The surface to be covered on UDP-3-O-(3-hydroxymyristoyl)glucosamine N-acyltransferase from a Bacteroidales bacterium poses a mixed chemical problem. Phenylalanine and aliphatic side chains from a helix and nearby strands invite nonpolar packing, while the surrounding loops present charges and backbone groups that need water or a hydrogen-bonding partner. The binder is a 118-residue nanobody. Every structure and every verdict on binding here comes from computation, with no experimental measurement behind it.

The target sequence, possibly one domain of the enzyme, is: MEFTAPQIADFIQGTIVGDPSVKVKSFSKIEEGQPGTLSFLSNPKYNQYIYDCNASVILVNKDFEPEKEVKGTLIKVENAY

The starting nanobody is: EVQLVESGGGLVQAGGSLRLSCAASGSTSIILNQRWYRQAPGKQRELVASIFLDGGTDYVDSVKGRFTISRDNAENTLYLQMNSLKPEDTAVYYCWDLRVDGTITYYWGQGTQVTVSS

Modelled complex:
Amino acid sequence: MEFTAPQIADFIQGTIVGDPSVKVKSFSKIEEGQPGTLSFLSNPKYNQYIYDCNASVILVNKDFEPEKEVKGTLIKVENAY
Amino acid sequence: EVQLVESGGGLVQAGGSLRLSCAASGSTSIILNQRWYRQAPGKQRELVASIFLDGGTDYVDSVKGRFTISRDNAENTLYLQMNSLKPEDTAVYYCWDLRVDGTITYYWGQGTQVTVSS
């Protein structure tokens, strides 16, 4: 199944930052992100991967502050997996 | 594939309580959202309660203060505690969850009957 960023945000009560029109149907690890996939960034050890990640939607903790441009749409949640 | 199996339904007097369980088969997938729905005879299926990724909850107004959704991630089980039951709560109750299991997919349980007698 395919889901829009607003649908995902609604299911998890997250806040969208970026293009809301993107869609996802599968999961990818943050270090292997692909278009049309959802990725999670919860462990700060992996923060560097977000900037090269091609995932269309990335779930992040609500206190995450990107230091430079991120390619995908972010959804901020209280506790990203 | 994930299977959802509800249990805990039955016949109960008005004012009584029931606890519904929804056990998921052996999955380690990430759960984005879990819900209870109900469908009374001749009516459309309606959302009753939601539990979100971060543990937050939401309820339809008619059950607020009476029903509590919860989960036990260690047992891979979703619950609905139903207190102060009313005849209008009579319905088939379904669990539903949205999972990341290679793909982003939702699953329905088969349903459990709840009948509240006056």

Residues are numbered sequentially along each chain, without an antibody numbering scheme. In the starting model, CDR1 meets target F11, I12 and F40, CDR2 meets target F11 to Q13 and E78, and CDR3 reaches target M1, F3, F11, V24 to F27 and L38. Each mutant is made from, and compared with, the best design so far, called the incumbent. All mutations are in the binder.

## Mutant 1: I104H

The prediction for I104H is that binding falls sharply. In CDR3, I104 packs against target F3, V24, K25, S26 and L38 and makes a backbone hydrogen bond with K25. With histidine, the model finds no reliable binding arrangement. A flat, polar ring is probably a poor substitute for a branched hydrocarbon among these neighbours.

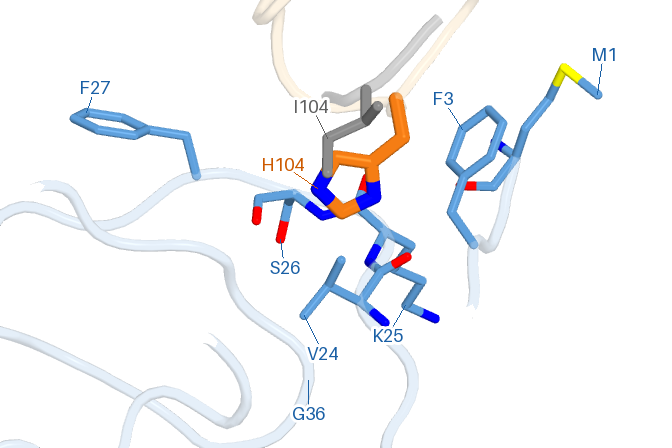
I104H overlaid on the earlier pose near target F3 and V24 to F27, with the old side chain gray, the new one orange and target residues blue. The close-ups each come from a single predicted structure, whose polar contacts are dashed; the text goes by what most predictions agree on, which may be fewer bonds.

## Mutant 2: T105D

Set against the incumbent, T105D is predicted to bind better. T105 in CDR3 has no lasting contact with the target, whereas aspartate hydrogen-bonds to the backbone of target M1. Binder I104 also gains a backbone hydrogen bond with M1. The carboxylate, a good acceptor, may help fasten the start of the target chain against CDR3. T105D is carried forward.

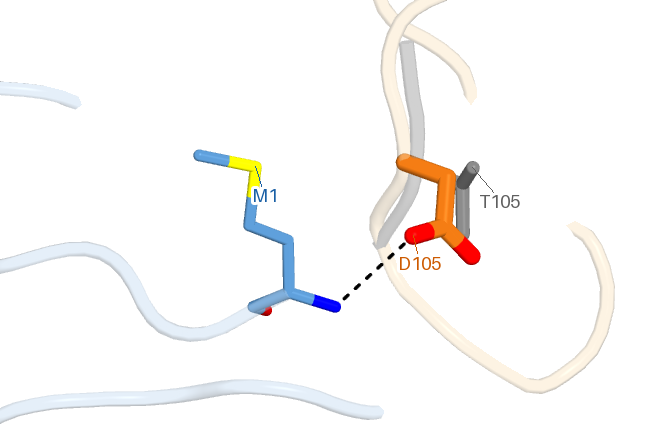
T105D beside target M1.

## Mutant 3: R35Y

When introduced into this binder, R35Y severely impairs predicted binding. R35 in CDR1 packs against target F11, and the tyrosine mutant cannot be placed with confidence. Pairing two aromatic rings sounds attractive, but arginine's flexible chain and flat, charged tip may lie against F11 in a way that a rigid phenol cannot.

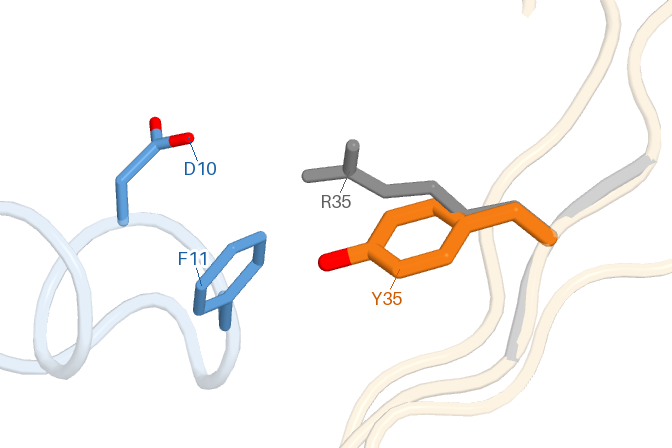
R35Y overlaid on the earlier pose near target D10 and F11.

## Mutant 4: L32Y

According to the prediction, the L32Y mutant binds far worse than the incumbent. L32 in CDR1 touches both I12 on the target helix and F40 on a target strand. Tyrosine yields no dependable complex, perhaps because its longer, hydroxyl-tipped ring does not fit this nonpolar space.

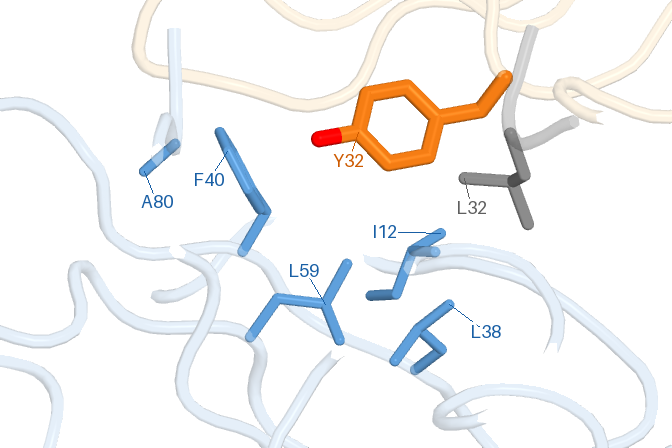
L32Y among target I12, L38, F40, L59 and A80.

## Mutant 5: L32V

For L32V, the computed call is a steep drop in binding. Valine keeps the hydrocarbon character but is shorter, and may be unable to reach both target I12 and F40. Again no trustworthy pose emerges. Together, the two substitutions suggest that leucine's size and shape matter here.

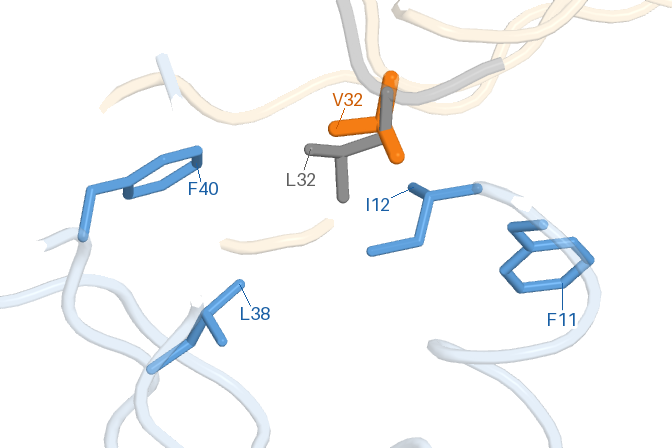
L32V near target F11, I12, L38 and F40.

## Mutant 6: L98R

L98R compares very poorly with the incumbent in predicted binding. L98 in CDR3 packs against target F3 and F11, and the arginine mutant has no convincing docked structure. A long, charged side chain would probably pay for shedding water beside these rings while losing leucine's compact fit.

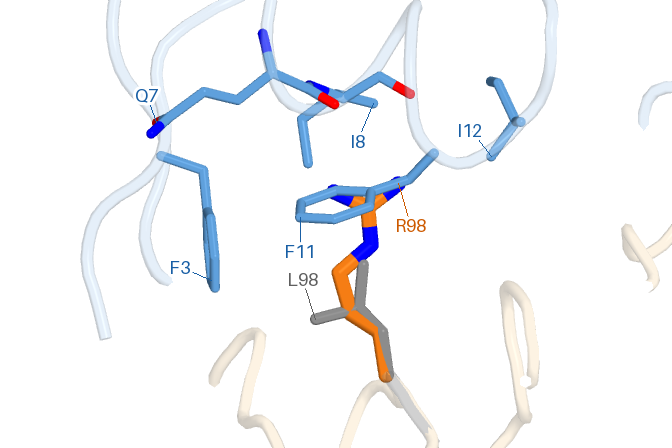
L98R overlaid on the earlier pose near target F3, I8, F11 and I12.

## Mutant 7: L98Y

Introducing L98Y greatly weakens modelled binding. Leucine's contacts with target F3 and F11 give way to an uncertain pose. Tyrosine is uncharged, so charge alone cannot explain both results at this position. The likelier common cause is that both replacements are larger and more polar than leucine.

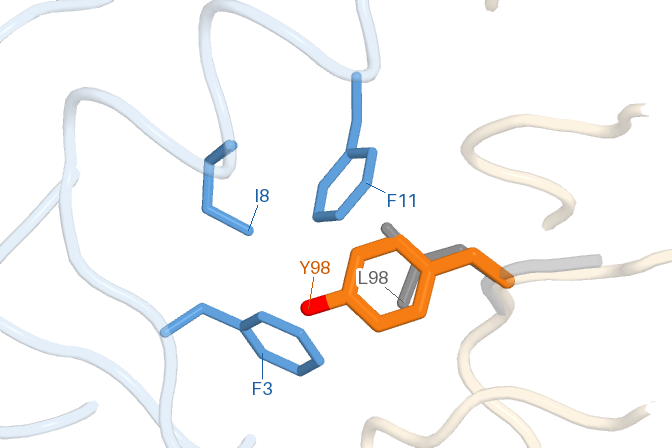
L98Y overlaid on the earlier pose near target F3, I8 and F11.

## Mutant 8: G102V and Y106W

The double mutant G102V and Y106W is predicted to bind better than the incumbent. Both positions lie in CDR3. V102 keeps the backbone hydrogen bond that glycine makes with target F27. Y106 packs against target M1 and F3, and tryptophan retains both while adding F11. The broader indole may extend the nonpolar interface and valine may stiffen the loop, but neither is tested alone, so the credit is shared. Both are carried forward.

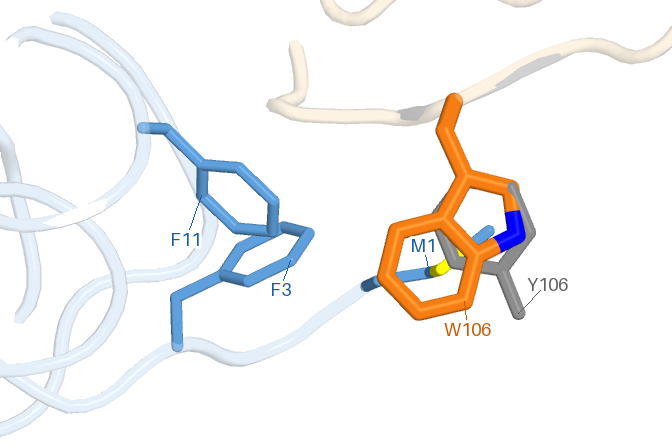
Y106W with target M1, F3 and F11.

## Mutant 9: D54T

The call for D54T is that predicted binding stays about level. D54 in CDR2 rests against target E78, while threonine only grazes target I12, V77 and E78. Binder L53 picks up a contact with target Y81. Removing a negative charge beside a glutamate brings no evident benefit in this case, and the incumbent stays.

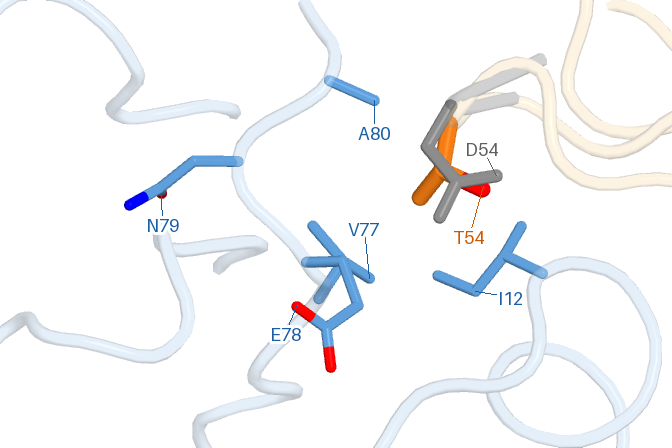
D54T near target I12 and V77 to A80.

## Mutant 10: R35Y and T103R

Relative to the incumbent, the pair R35Y and T103R is predicted to be far worse. R35 packs against target F11, T103 in CDR3 lightly brushes target K25 and S26, and the double mutant has no reliable pose. R35Y alone has the same effect in an earlier background, so the result says little about T103R.

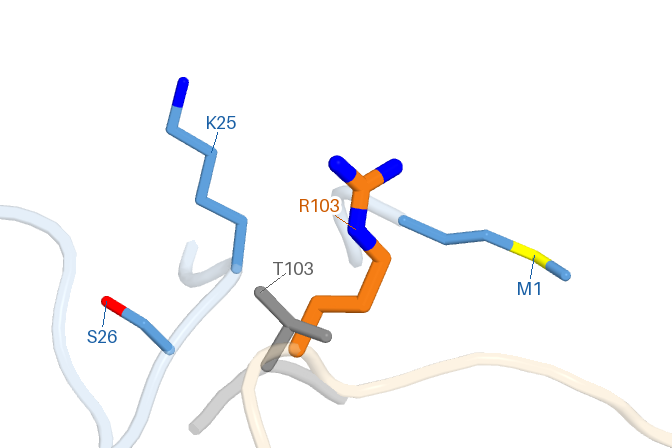
T103R overlaid on the earlier pose near target M1, K25 and S26.

## Mutant 11: I104L

In this binder, I104L strongly impairs computed binding. Leucine keeps the backbone hydrogen bonds with target M1 and K25 and still packs against F3 and K25, but loses V24 and L38. Binder V102 also loses its hydrogen bond with target F27. New packing of binder I30 on target F27, and of binder D105 on target M1, does not compensate. Moving a single methyl branch appears enough to unseat part of CDR3.

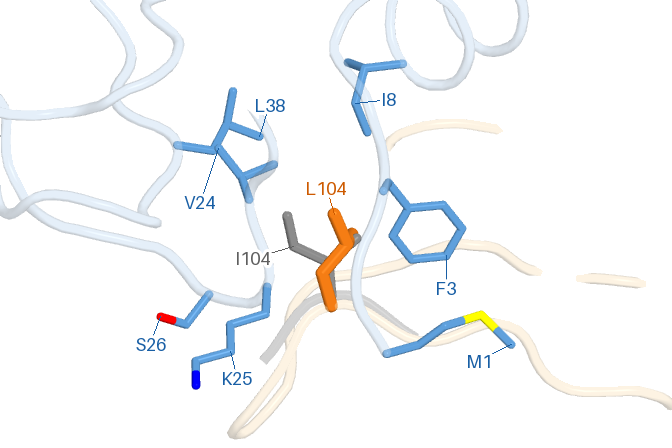
I104L among target M1, F3, V24, K25 and L38.

## Mutant 12: V102D

The model has the V102D mutant binding much less well than the incumbent. V102 makes a backbone hydrogen bond with target F27, and with aspartate the binder no longer docks convincingly. Glycine and valine both support that bond, so the trouble may be a carboxylate held close to the target's backbone carbonyls and aromatic ring.

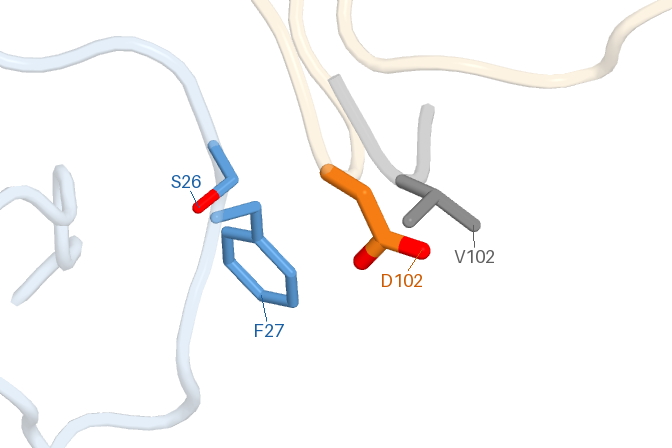
V102D overlaid on the earlier pose beside target S26 and F27.

## Mutant 13: I104V

With I104V, the forecast is a large loss of binding. Valine retains the backbone hydrogen bonds with target M1 and K25 and packs against F3, K25 and S26. Like leucine, it misses target V24 and L38. Isoleucine seems to supply both the branching and the reach needed to touch them, a combination that none of its three replacements offers.

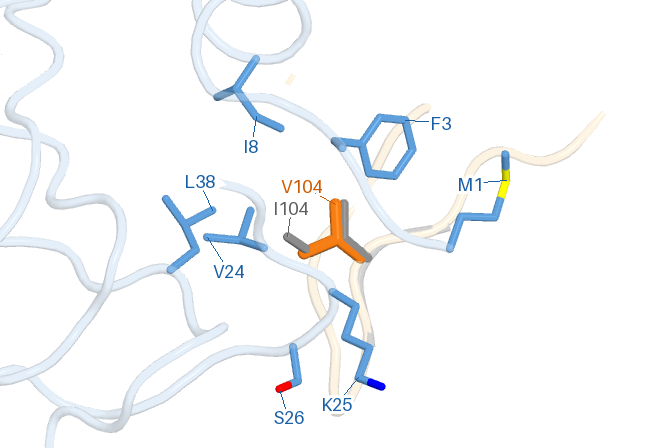
I104V among target F3, V24, K25, S26 and L38.

## Mutant 14: D54N

Compared with the incumbent, D54N is predicted to bind better. Aspartate packs against target E78, whereas asparagine only skims E78 and N79, and binder I30 loses a contact with target Y81. These contacts do not explain the gain. Relief of charge repulsion may contribute, but threonine removes the charge without benefit, so the amide's shape or polarity would also have to matter. D54N is carried forward.

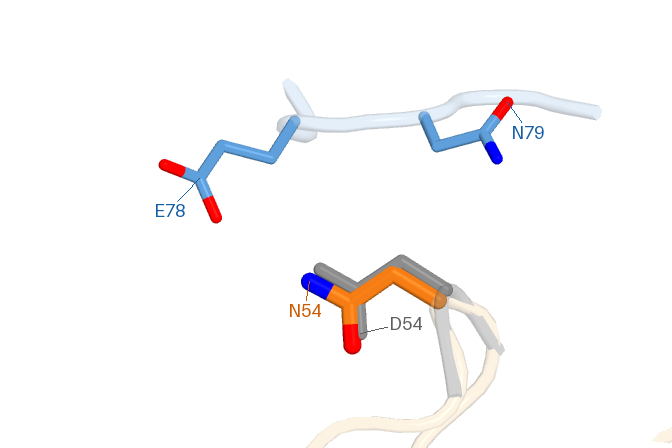
D54N beside target E78 and N79.

## Mutant 15: F52H and V100W

Introduced together, F52H and V100W badly damage predicted binding. In the incumbent, F52 in CDR2 packs against target Q13, and V100 in CDR3 against target F27. No credible complex is found for the mutant. Histidine offers less nonpolar surface and tryptophan may crowd F27, but their effects cannot be separated.

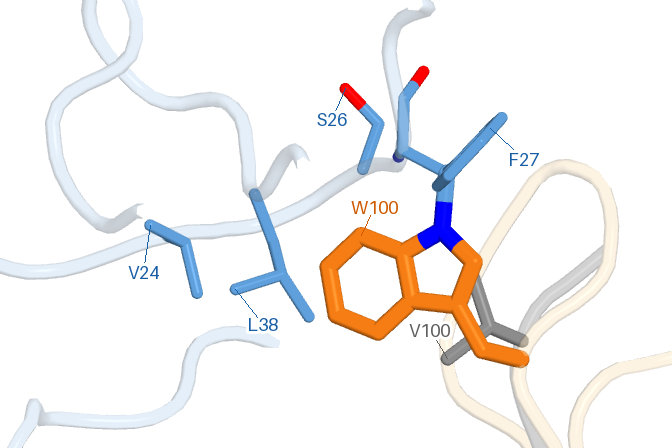
V100W near target V24, S26, F27 and L38.

## Mutant 16: L53N

According to the model, the L53N mutant binds worse than the incumbent. L53 in CDR2 packs against target I12, while asparagine makes only glancing contact with target I12, A80 and Y81. Binder N33 regains a hydrogen bond to the backbone of target F11, but this apparently does not repay the lost hydrocarbon packing.

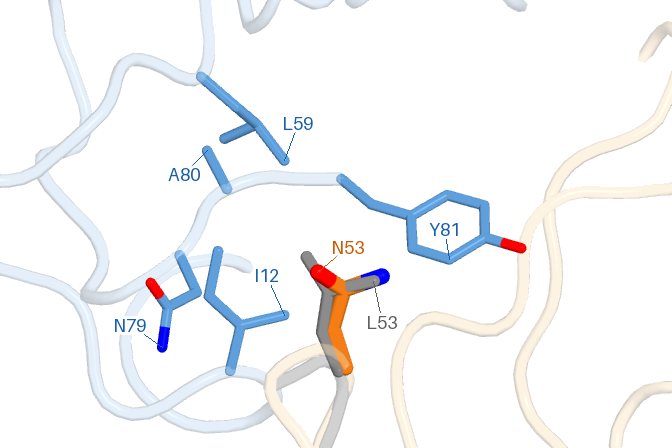
L53N near target I12, L59, A80 and Y81.

## The final design

The best design overall is mutant 14, which carries D54N, G102V, T105D and Y106W. It is predicted to bind far better than the starting nanobody, and its interface is modelled with confidence.

Its sequence is: EVQLVESGGGLVQAGGSLRLSCAASGSTSIILNQRWYRQAPGKQRELVASIFLNGGTDYVDSVKGRFTISRDNAENTLYLQMNSLKPEDTAVYYCWDLRVDVTIDWYWGQGTQVTVSS

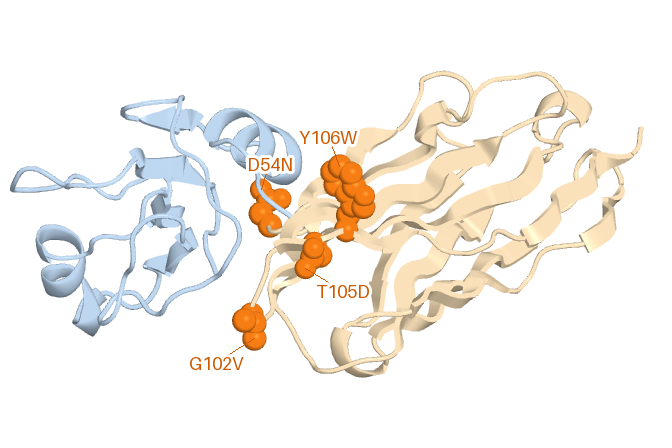
The whole final complex, with the target pale blue, the binder pale orange and the side chains that differ from the start as orange spheres.

## What this target wants

The predictions favor closely fitted aliphatic side chains at the centre of the interface. Binder position 104 needs isoleucine to reach target V24 and L38. Leucine suits position 32 against target I12 and F40, position 98 against target F3 and F11, and position 53 against target I12. Arginine is preferred to tyrosine at position 35, beside target F11.

Along CDR3, the models favor backbone hydrogen bonds with target M1, K25 and F27, supported by aspartate at binder position 105. Valine at 102 and tryptophan at 106 are favored as a pair, and asparagine is the best residue tried at 54, near target E78.

The predictions argue against bulky or polar replacements for the central aliphatic residues, a carboxylate at binder position 102, and the combination of histidine at 52 with tryptophan at 100. At positions 32 and 104, they disfavor even a conservative exchange of one hydrocarbon side chain for another.